An isoleucine on a strand, with a valine in the adjoining loop and charged residues all around, marks this site on a guanylate cyclase domain-containing protein from Actinomycetota. The binder is a helical minibinder of 75 residues. All structures and binding effects described here are computed predictions, and none has been measured in a laboratory.

Target sequence: MTARPERKEEESGTYVCVDFEIGVEPLGPDPRTLVETIFLDNGANLIEHELPVLAAFDDPAKAVEAAIVCQWRVQREIDDPCRKLRIGVHSGSLSEAIAVLECSNGNQIIFSGAIDVATGGALDARPMGLATIWADSQPTQLWLSTDSRPDIDGRPLRIPT

Starting design: MLEDLTLEELIELLAKISGYDYDDVKDVFEKAYNYNKLYNRKYSEKEVIINLIEQYLHDKKFREHFDEVMEKKNQ

Predicted complex (target, then binder):
């Protein structure tokens, strides 16, 4: 055991992380401006404007709601199969949140067990199984949002094995 | 299964599945891979091509778009 296994990220936060699924050319319009607008309208603090787009929220439930609205509006307003959003939501360190994002496919919203606990298990979601996605950590339960507004892709998660 | 194939075998597979010329499919793959590297993502070449195959097989909108791109290259 290392000397301080949980000391790595002393400040925790709630983060939404957004990237694109791999696409072919031509690429459609860049959805990042819409994503950033939705995040700001929901009270987020934008950390990164490039890819991944990174945002911090005070409230885990608002973080998940913003993620859902992003998928829903990007699908309705842009609808580009080469710019499908991959979204991860996590309460913890930012590096942990990025690891959650990396498990996602396009048109998915993946959130960690920390988010499930913080929202009291009230979110419409399907468990996707225990995964080891953080170095030297116990496996964590990952969840796929099943909110009815966006078209959610049910593909298996992108977890290195 | 797909991970047991070489990169070239995977590109050939996508070409066979889609019905397009190997060199055109390879070109599209290389552009997709380079785009991924531009965003400093950690996907290997094989992860990229496997994902393209998965999307082509399972996502009708992606398949239709891919076909449109390829048909334009053949004109």
């Amino acid at each position: 055991m290392t000397a301080r296994p949980e000391r790595k990220e002393e400040e925790s936060g709630t983060y939404v992380c957004v990237d694109f699924e791999i696409g072919v050319e031509p690429l459609g319009p860049d959805p990042r401006t819409l994503v950033e607008t939705i995040f700001l309208d929901n009270g987020a603090n934008l950390i990164e404007h490039e890819l991944p787009v990174l945002a911090a929220f005070d409230d885990p439930a608002k973080a998940v709601e913003a993620a859902i609205v992003c998928q829903w509006r990007v699908q309705r307003e842009i609808d580009d199969p080469c710019r499908k959003l991959r979204i991860g939501v996590h309460s913890g360190s930012l590096s942990e949140a990025i690891a959650v994002l990396e498990c996602s496919n396009g048109n998915q919203i993946i959130f960690s067990g920390a988010i499930d606990v913080a929202t009291g298990g009230a979110l419409d979601a399907r468990p996707m199984g225990l995964a080891t996605i953080w170095a030297d950590s116990q496996p964590t339960q990952l969840w796929l949002s099943t909110d009815s507004r966006p078209d959610i892709d049910g593909r298996p998660l992108r977890i290195p094995t | 299964m797909l991970e047991d194939l070489t990169l070239e075998e995977l590109i050939e597979l996508l070409a066979k599945i889609s019905g397009y010329d190997y060199d055109d499919v390879k070109d599209v793959f290389e552009k997709a891979y380079n785009y991924n590297k531009l965003y400093n993502r950690k996907y290997s070449e094989k992860e990229v091509i496997i994902n393209l195959i998965e999307q082509y097989l399972h996502d009708k909108k992606f398949r239709e778009h891919f076909d449109e791109v390829m048909e334009k290259k053949n004109q």

At the start, binder Tyr43, Val48 and Asn51 gather around that isoleucine, target Ile22, while binder Val28 and Phe62 meet target Val24. Binder Gln55 hydrogen-bonds to the target's Ile22 backbone and Lys84. Salt bridges link binder Arg41, Asp59 and Lys61 to target Asp19, Lys84 and Asp79, respectively.

## Design 1: F66Y

F66Y, in helix 4, is predicted to be beneficial. Binder Phe66 only grazes target Val24, whereas tyrosine rests against it. The mutation keeps an aromatic ring, well suited to a valine, and its added hydroxyl may help that ring settle at a partly exposed edge. This becomes the best design so far.

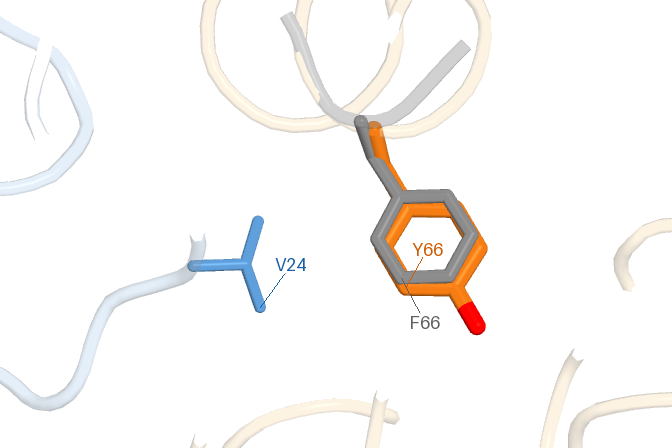
F66Y beside target Val24, with the old side chain in gray, the new one in orange and the target in blue. These views use one predicted model apiece and draw its polar contacts as dashes; a bond that most other predictions lack is treated as absent in the text.

## Design 2: D59Q/K61W

With D59Q/K61W, computed binding goes down sharply. Binder Asp59, in a loop, and Lys61, in helix 4, previously pair with target Lys84 and Asp79. Neither replacement is charged, and the variant cannot be placed reliably on the target. Losing both salt bridges is a plausible cause, though the bulk of tryptophan may also matter. Neither mutation is kept.

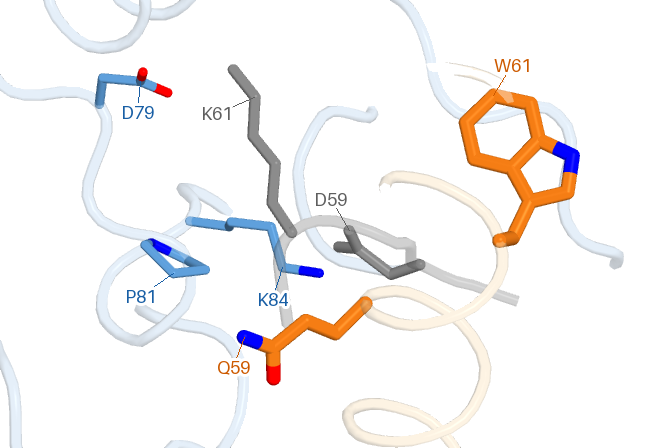
D59Q/K61W overlaid on the earlier design's pose, near target Asp79, Pro81 and Lys84.

## Design 3: A32S/N51E/H65Q

A32S/N51E/H65Q is predicted to be strongly deleterious and is discarded. In helix 2, binder Ser32 gains a hydrogen bond to the backbone of target Gly23, which alanine only brushes. In helix 3, Glu51 trades asparagine's hydrogen bond to target Glu21 for a salt bridge with target Arg158.

In helix 4, His65 had bonded to the target's Glu25 backbone and covered its Glu25, Leu27, Pro81 and Cys82; glutamine scarcely reaches Pro81. The bridge from binder Lys61 to target Asp79 also disappears. Together, the losses seem to outweigh the new polar contacts.

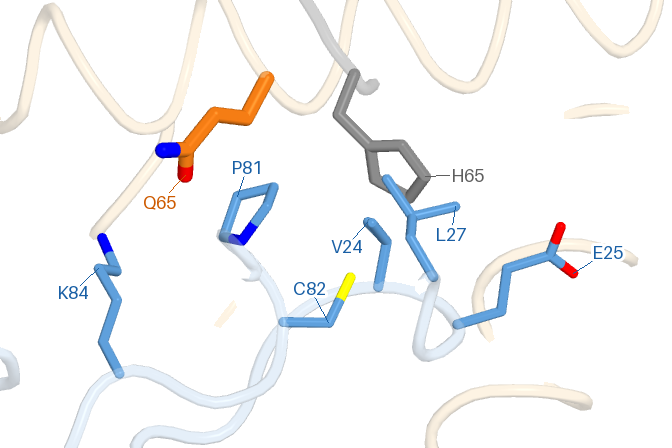
H65Q among target Glu25, Leu27, Pro81 and Cys82.

## Design 4: R41V/E54K

Computed binding goes down steeply with R41V/E54K, and the pair is dropped. Valine at loop position 41 cannot keep arginine's salt bridge to target Asp19. In helix 3, Lys54 lies against target Arg155, which glutamate had hardly reached, bringing like charges together. Binder Tyr43, Val48 and Asn51 lose their packing with target Ile22 as binder Tyr35 and Asn36 form new contacts there, suggesting a shifted interface.

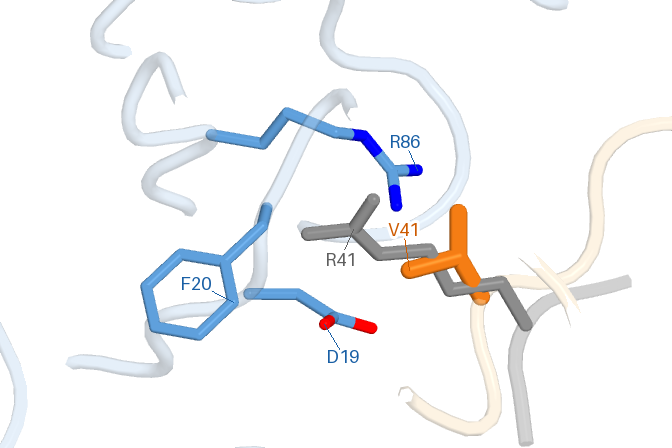
R41V near target Asp19, Phe20 and Arg86, with the old binder overlaid on the new pose.

## Design 5: V28M/N36L

The helix 2 pair V28M/N36L is predicted to be neutral. Binder Met28 meets target Val24 and binder Leu36 meets target Ile22, just as their predecessors do. Elsewhere, binder Phe62 gains contact with target Val24 while binder Tyr66 loses it. The nonpolar replacements appear to fit without a net advantage, so the best design so far stands.

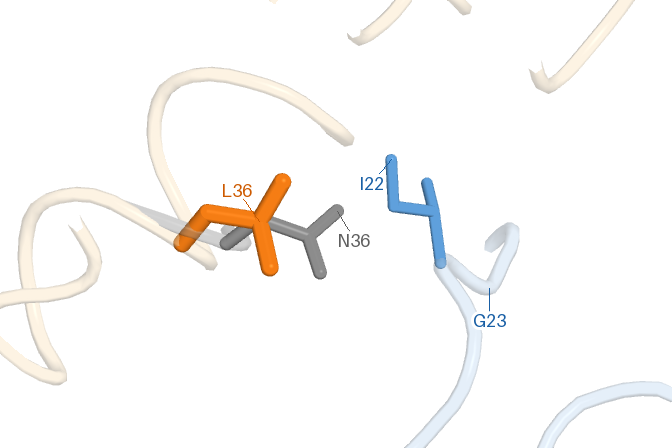
N36L next to target Ile22 and Gly23.

## Design 6: E3I/R41K/F62E

E3I/R41K/F62E sends computed binding far down and is set aside. Beforehand, binder Glu3 has no lasting target contact, Arg41 pairs with target Asp19, and Phe62 in helix 4 leans on target Pro81. The variant has no dependable bound arrangement. Replacing a packed ring with a carboxylate is a likely liability, but the three mutations are not separated here.

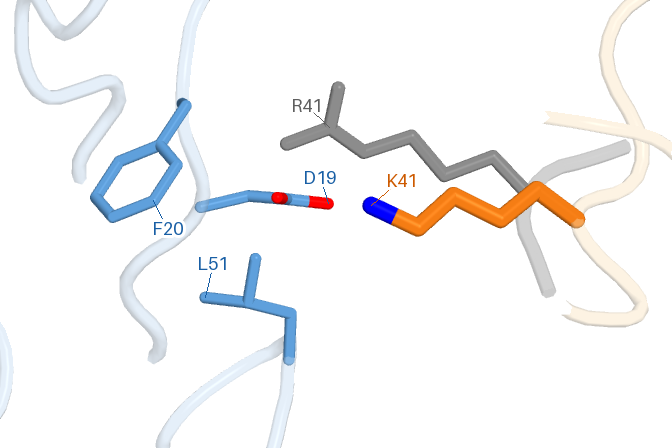
R41K superimposed on the earlier design's pose, with target Asp19, Phe20 and Leu51.

## Design 7: Y39V/N51R/D59Y

The prediction for Y39V/N51R/D59Y is strongly deleterious. Each mutation alters a working contact: binder Tyr39 lies on target Leu51, Asn51 hydrogen-bonds to target Glu21, and Asp59 pairs with target Lys84. Valine shortens the first side chain, arginine greatly lengthens the second, and tyrosine removes the charge of the third. The complex is too uncertain to show which matters most, and none is retained.

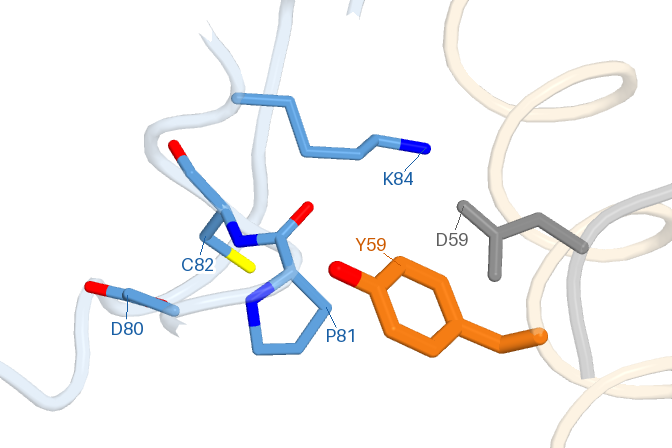
D59Y placed on the earlier design's pose, near target Asp80, Pro81, Cys82 and Lys84.

## Design 8: E54V/Q55F/Y66K

Under E54V/Q55F/Y66K, computed binding goes down by a wide margin. Binder Glu54 has little contact to lose, but Phe55 in helix 3 cannot supply glutamine's hydrogen bonds to the target's Ile22 backbone and Lys84. Binder Lys66 also replaces the ring on target Val24 with a charged chain. Either change could explain the lack of a credible pose, and the set is rejected.

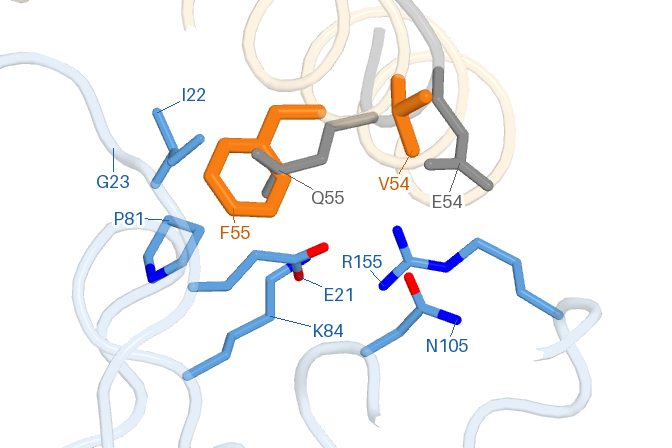
Q55F and E54V overlaid on the earlier design's pose, with target Glu21, Ile22, Lys84 and Arg155.

## Design 9: E54W/H65F

E54W/H65F is predicted to be deleterious and is not adopted. Binder Trp54 spreads over target Asp153 and Arg155, where glutamate made little contact. Binder Phe65 covers target Val24, Leu27, Pro81 and Cys82 but lacks histidine's hydrogen bond to the target's Glu25 backbone, and binder Tyr66 leaves Val24. The added packing, even with a new bridge from binder Glu47 to target Arg158, apparently does not repay these losses.

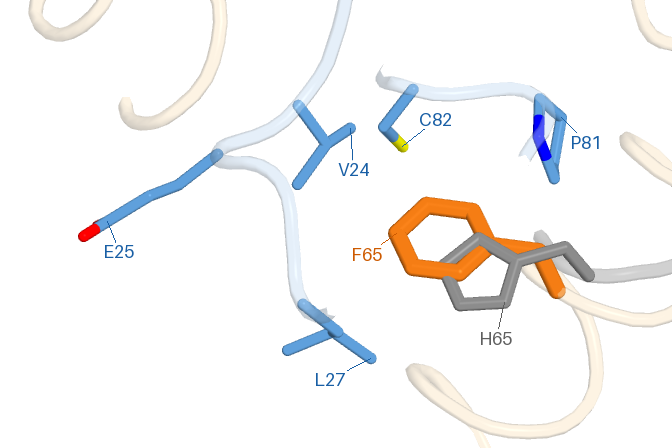
H65F among target Val24, Glu25, Leu27, Pro81 and Cys82.

## Design 10: R41K/L52K

R41K/L52K brings computed binding down severely, so neither mutation is taken forward. Lysine keeps the charge with which binder Arg41 engages target Asp19. At position 52 in helix 3, however, it replaces a leucine that skims target Ile22 and Val24. Burying a charge beside these nonpolar residues is probably costly, although no trustworthy pose is available to confirm it.

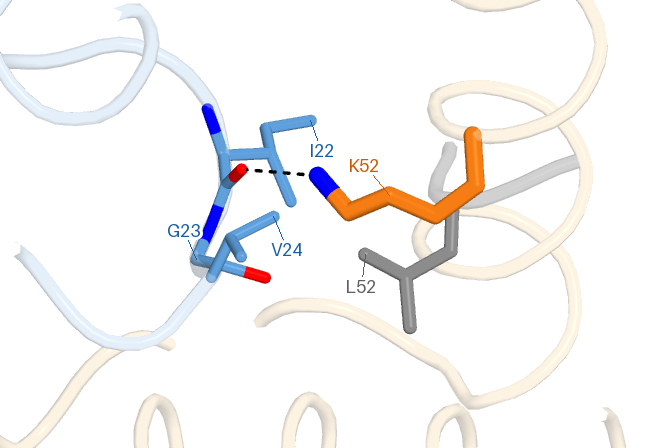
L52K beside target Ile22, Gly23 and Val24.

## Design 11: R41K/E54D

With R41K/E54D, computed binding goes up. Binder Asp54 forms a salt bridge with target Arg155, which the longer glutamate only grazes. Binder Lys41 gives up the bridge to target Asp19 and has no stable partner, while binder Asp59 comes near the like-charged target Asp153. The shorter acid may position its charge well enough to offset both drawbacks, though it is not tested alone. Both mutations enter the best design so far.

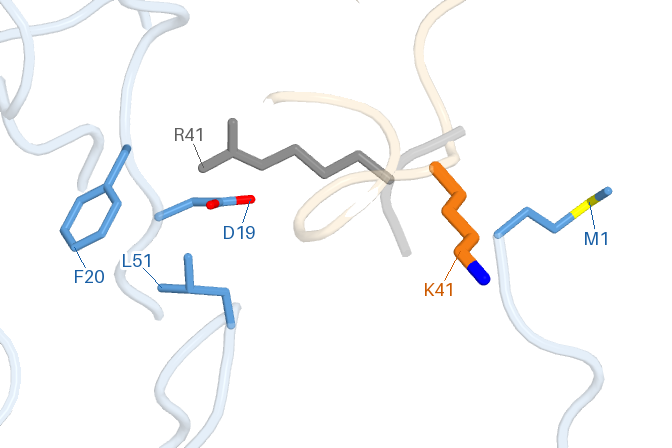
R41K near target Asp19, Phe20 and Leu51.

## Design 12: K41Y/V69R

K41Y/V69R is predicted to be highly deleterious and is abandoned. Locally, both residues gain contacts. Binder Tyr41 hydrogen-bonds to target Asp19, and Arg69 in helix 4 engages the target's Val24 and Glu25 backbone, which valine hardly reaches. However, binder Val28 and His65 lose interactions with target Val24, and binder Tyr35 leaves target Leu27. The new contacts may come at the expense of the fit around this target loop.

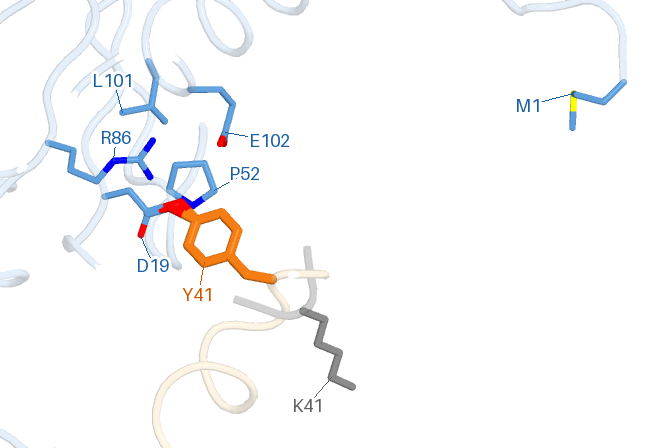
K41Y with target Asp19, Pro52 and Arg86.

## Design 13: L57E

Computed binding goes down with L57E, in helix 3, and the best design so far is unchanged. Neither leucine nor glutamate has a persistent target contact here. Elsewhere, binder Lys61 leaves target Pro81, and the hydrogen bond from binder His65 moves from the backbone of target Val24 to that of Glu25. These shifts do not clearly explain the result.

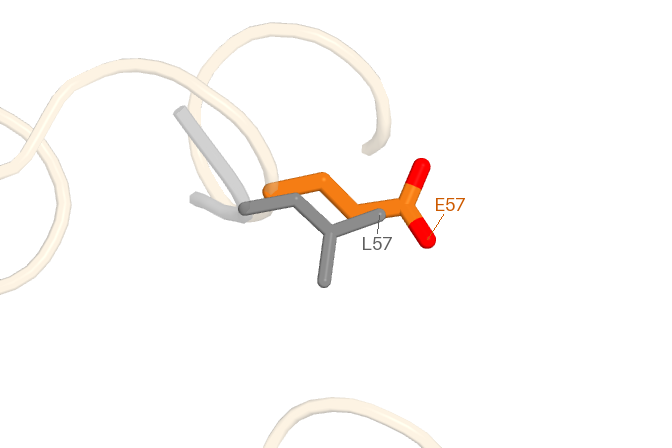
L57E, with no target residue near enough to be drawn.

## Design 14: N40D/F62R

N40D/F62R is predicted to be severely deleterious. Binder Asn40, in a loop, lightly touches target Asp19, so an aspartate there risks repulsion. Binder Phe62 sits against target Cys82, and arginine brings a charge into that nonpolar contact. No reliable complex emerges, and the pair is discarded.

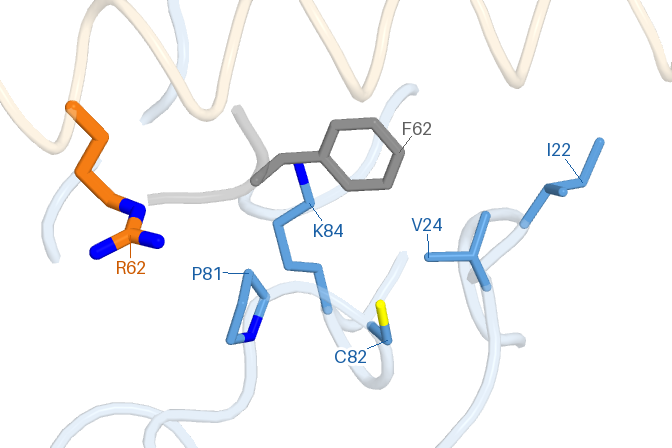
F62R from the double mutant on the earlier design's pose, near target Val24, Pro81, Cys82 and Lys84.

## Design 15: F62R

F62R alone also drives computed binding far down and is not kept. The binder again has no well-defined placement, so the previous result does not require N40D. Phenylalanine probably suits the surface around target Pro81 and Cys82 because it is flat and nonpolar. That reading also fits design 6, which puts the opposite charge here.

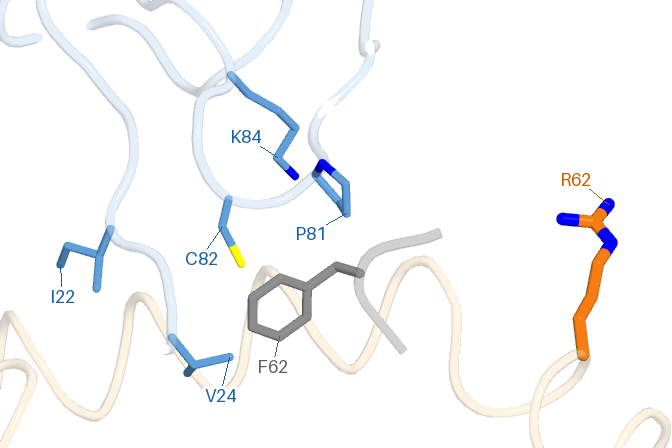
F62R alone on the earlier design's pose, near target Val24, Pro81, Cys82 and Lys84.

## Design 16: K41V/L52W

For K41V/L52W, the predicted effect is strongly deleterious. Binder Val41 finds target Ile22 where lysine had no regular partner, and Trp52 presses on target Gly23 and Val24 where leucine made only light contact. Meanwhile, binder Val28 loses target Val24 and binder Asn51 loses target Ile22. The large indole may wedge these neighbours away from the target. The pair is dropped.

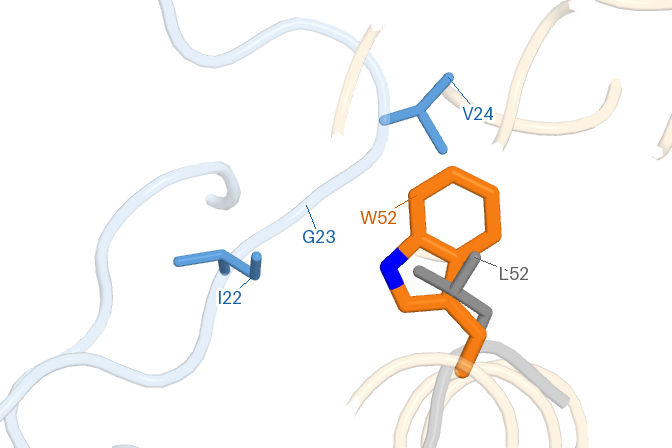
L52W beside target Ile22, Gly23 and Val24.

## Design 17: Q55M

Q55M takes computed binding down, so glutamine stays. Methionine still lies along target Glu21 but makes neither hydrogen bond to the target's Ile22 backbone or Lys84. Binder Tyr43 and Val48 also slip off target Ile22. Because glutamine and methionine are similar in size, the result points to the amide as the useful feature.

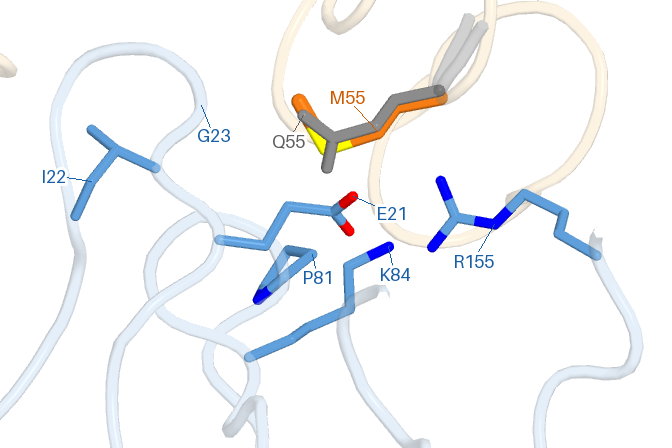
Q55M among target Glu21, Ile22 and Lys84.

## Design 18: S18T/L57E/E68K

S18T/L57E/E68K is predicted to be beneficial and becomes the best design so far. These positions, in helices 1, 3 and 4, have no sustained target contact before or after. Binder Tyr39 gains packing against target Phe20, but the contacts otherwise offer little explanation. Since L57E alone is predicted to be deleterious, one or both companions presumably compensate, perhaps through helix packing or charge balance within the binder.

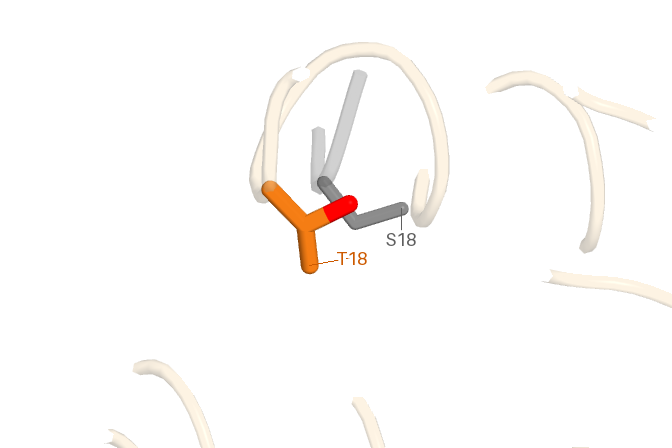
S18T, with no target residue within drawing range.

## Design 19: K41Y

With K41Y alone, computed binding goes down, and lysine is retained. In the best design so far, binder Lys41 now forms a salt bridge with target Asp19, despite lying near the positive target Arg86. Tyrosine instead rests on target Ile22, and that packing seems to be worth less than the charge pair.

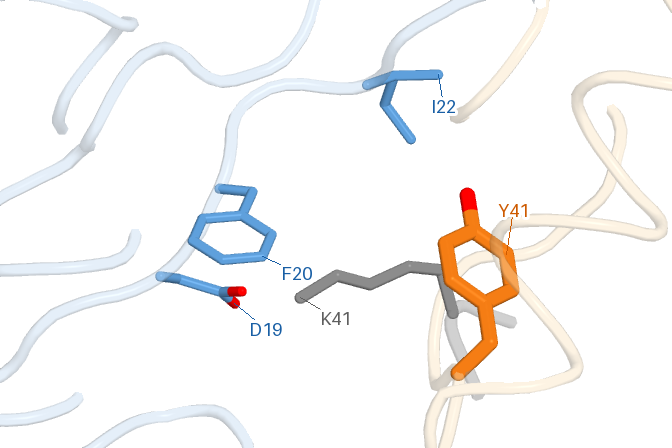
K41Y near target Asp19, Phe20 and Ile22.

## The final design

Design 18 is the best overall. It carries S18T/R41K/E54D/L57E/F66Y/E68K, its computed binding is far above that of the start, and its interface is predicted with confidence.

Final sequence: MLEDLTLEELIELLAKITGYDYDDVKDVFEKAYNYNKLYNKKYSEKEVIINLIDQYEHDKKFREHYDKVMEKKNQ

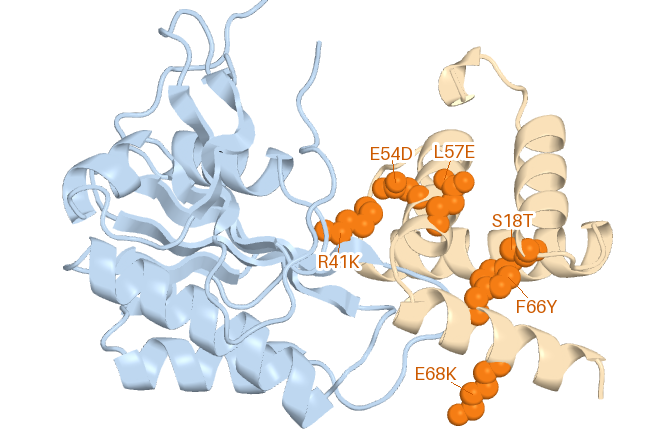
The whole final complex, with the target in pale blue, the binder in pale orange and side chains that differ from the start as orange spheres.

## What the target wants from a binder

The predictions favor close, uncharged packing over the target's stretch from Phe20 to Val24 and its Pro81 and Cys82. Binder Val28, Asn36, Tyr39, Leu52, Phe62, His65 and Tyr66 provide it. Single mutations support phenylalanine over arginine at 62 and tyrosine over phenylalanine at 66. Within this patch, the predictions prefer an amide at binder position 55, bonding to the target's Ile22 backbone and Lys84. Binder Asn51, which bonds to target Glu21, and His65 also look worth keeping, although they are changed only in combinations.

Around the patch, the favored design matches charges: binder Lys41 with target Asp19, Asp54 with target Arg155, Asp59 with target Lys84, and Lys61 with target Asp79.

The predictions disfavor designs that put a charge at binder position 52, 62 or 66, tryptophan at 52 or 54, or uncharged residues in place of the salt bridges, though much of this evidence comes from grouped mutations. Extra contacts from a larger side chain repeatedly accompany lower computed binding when existing contacts with target Ile22 or Val24 are lost.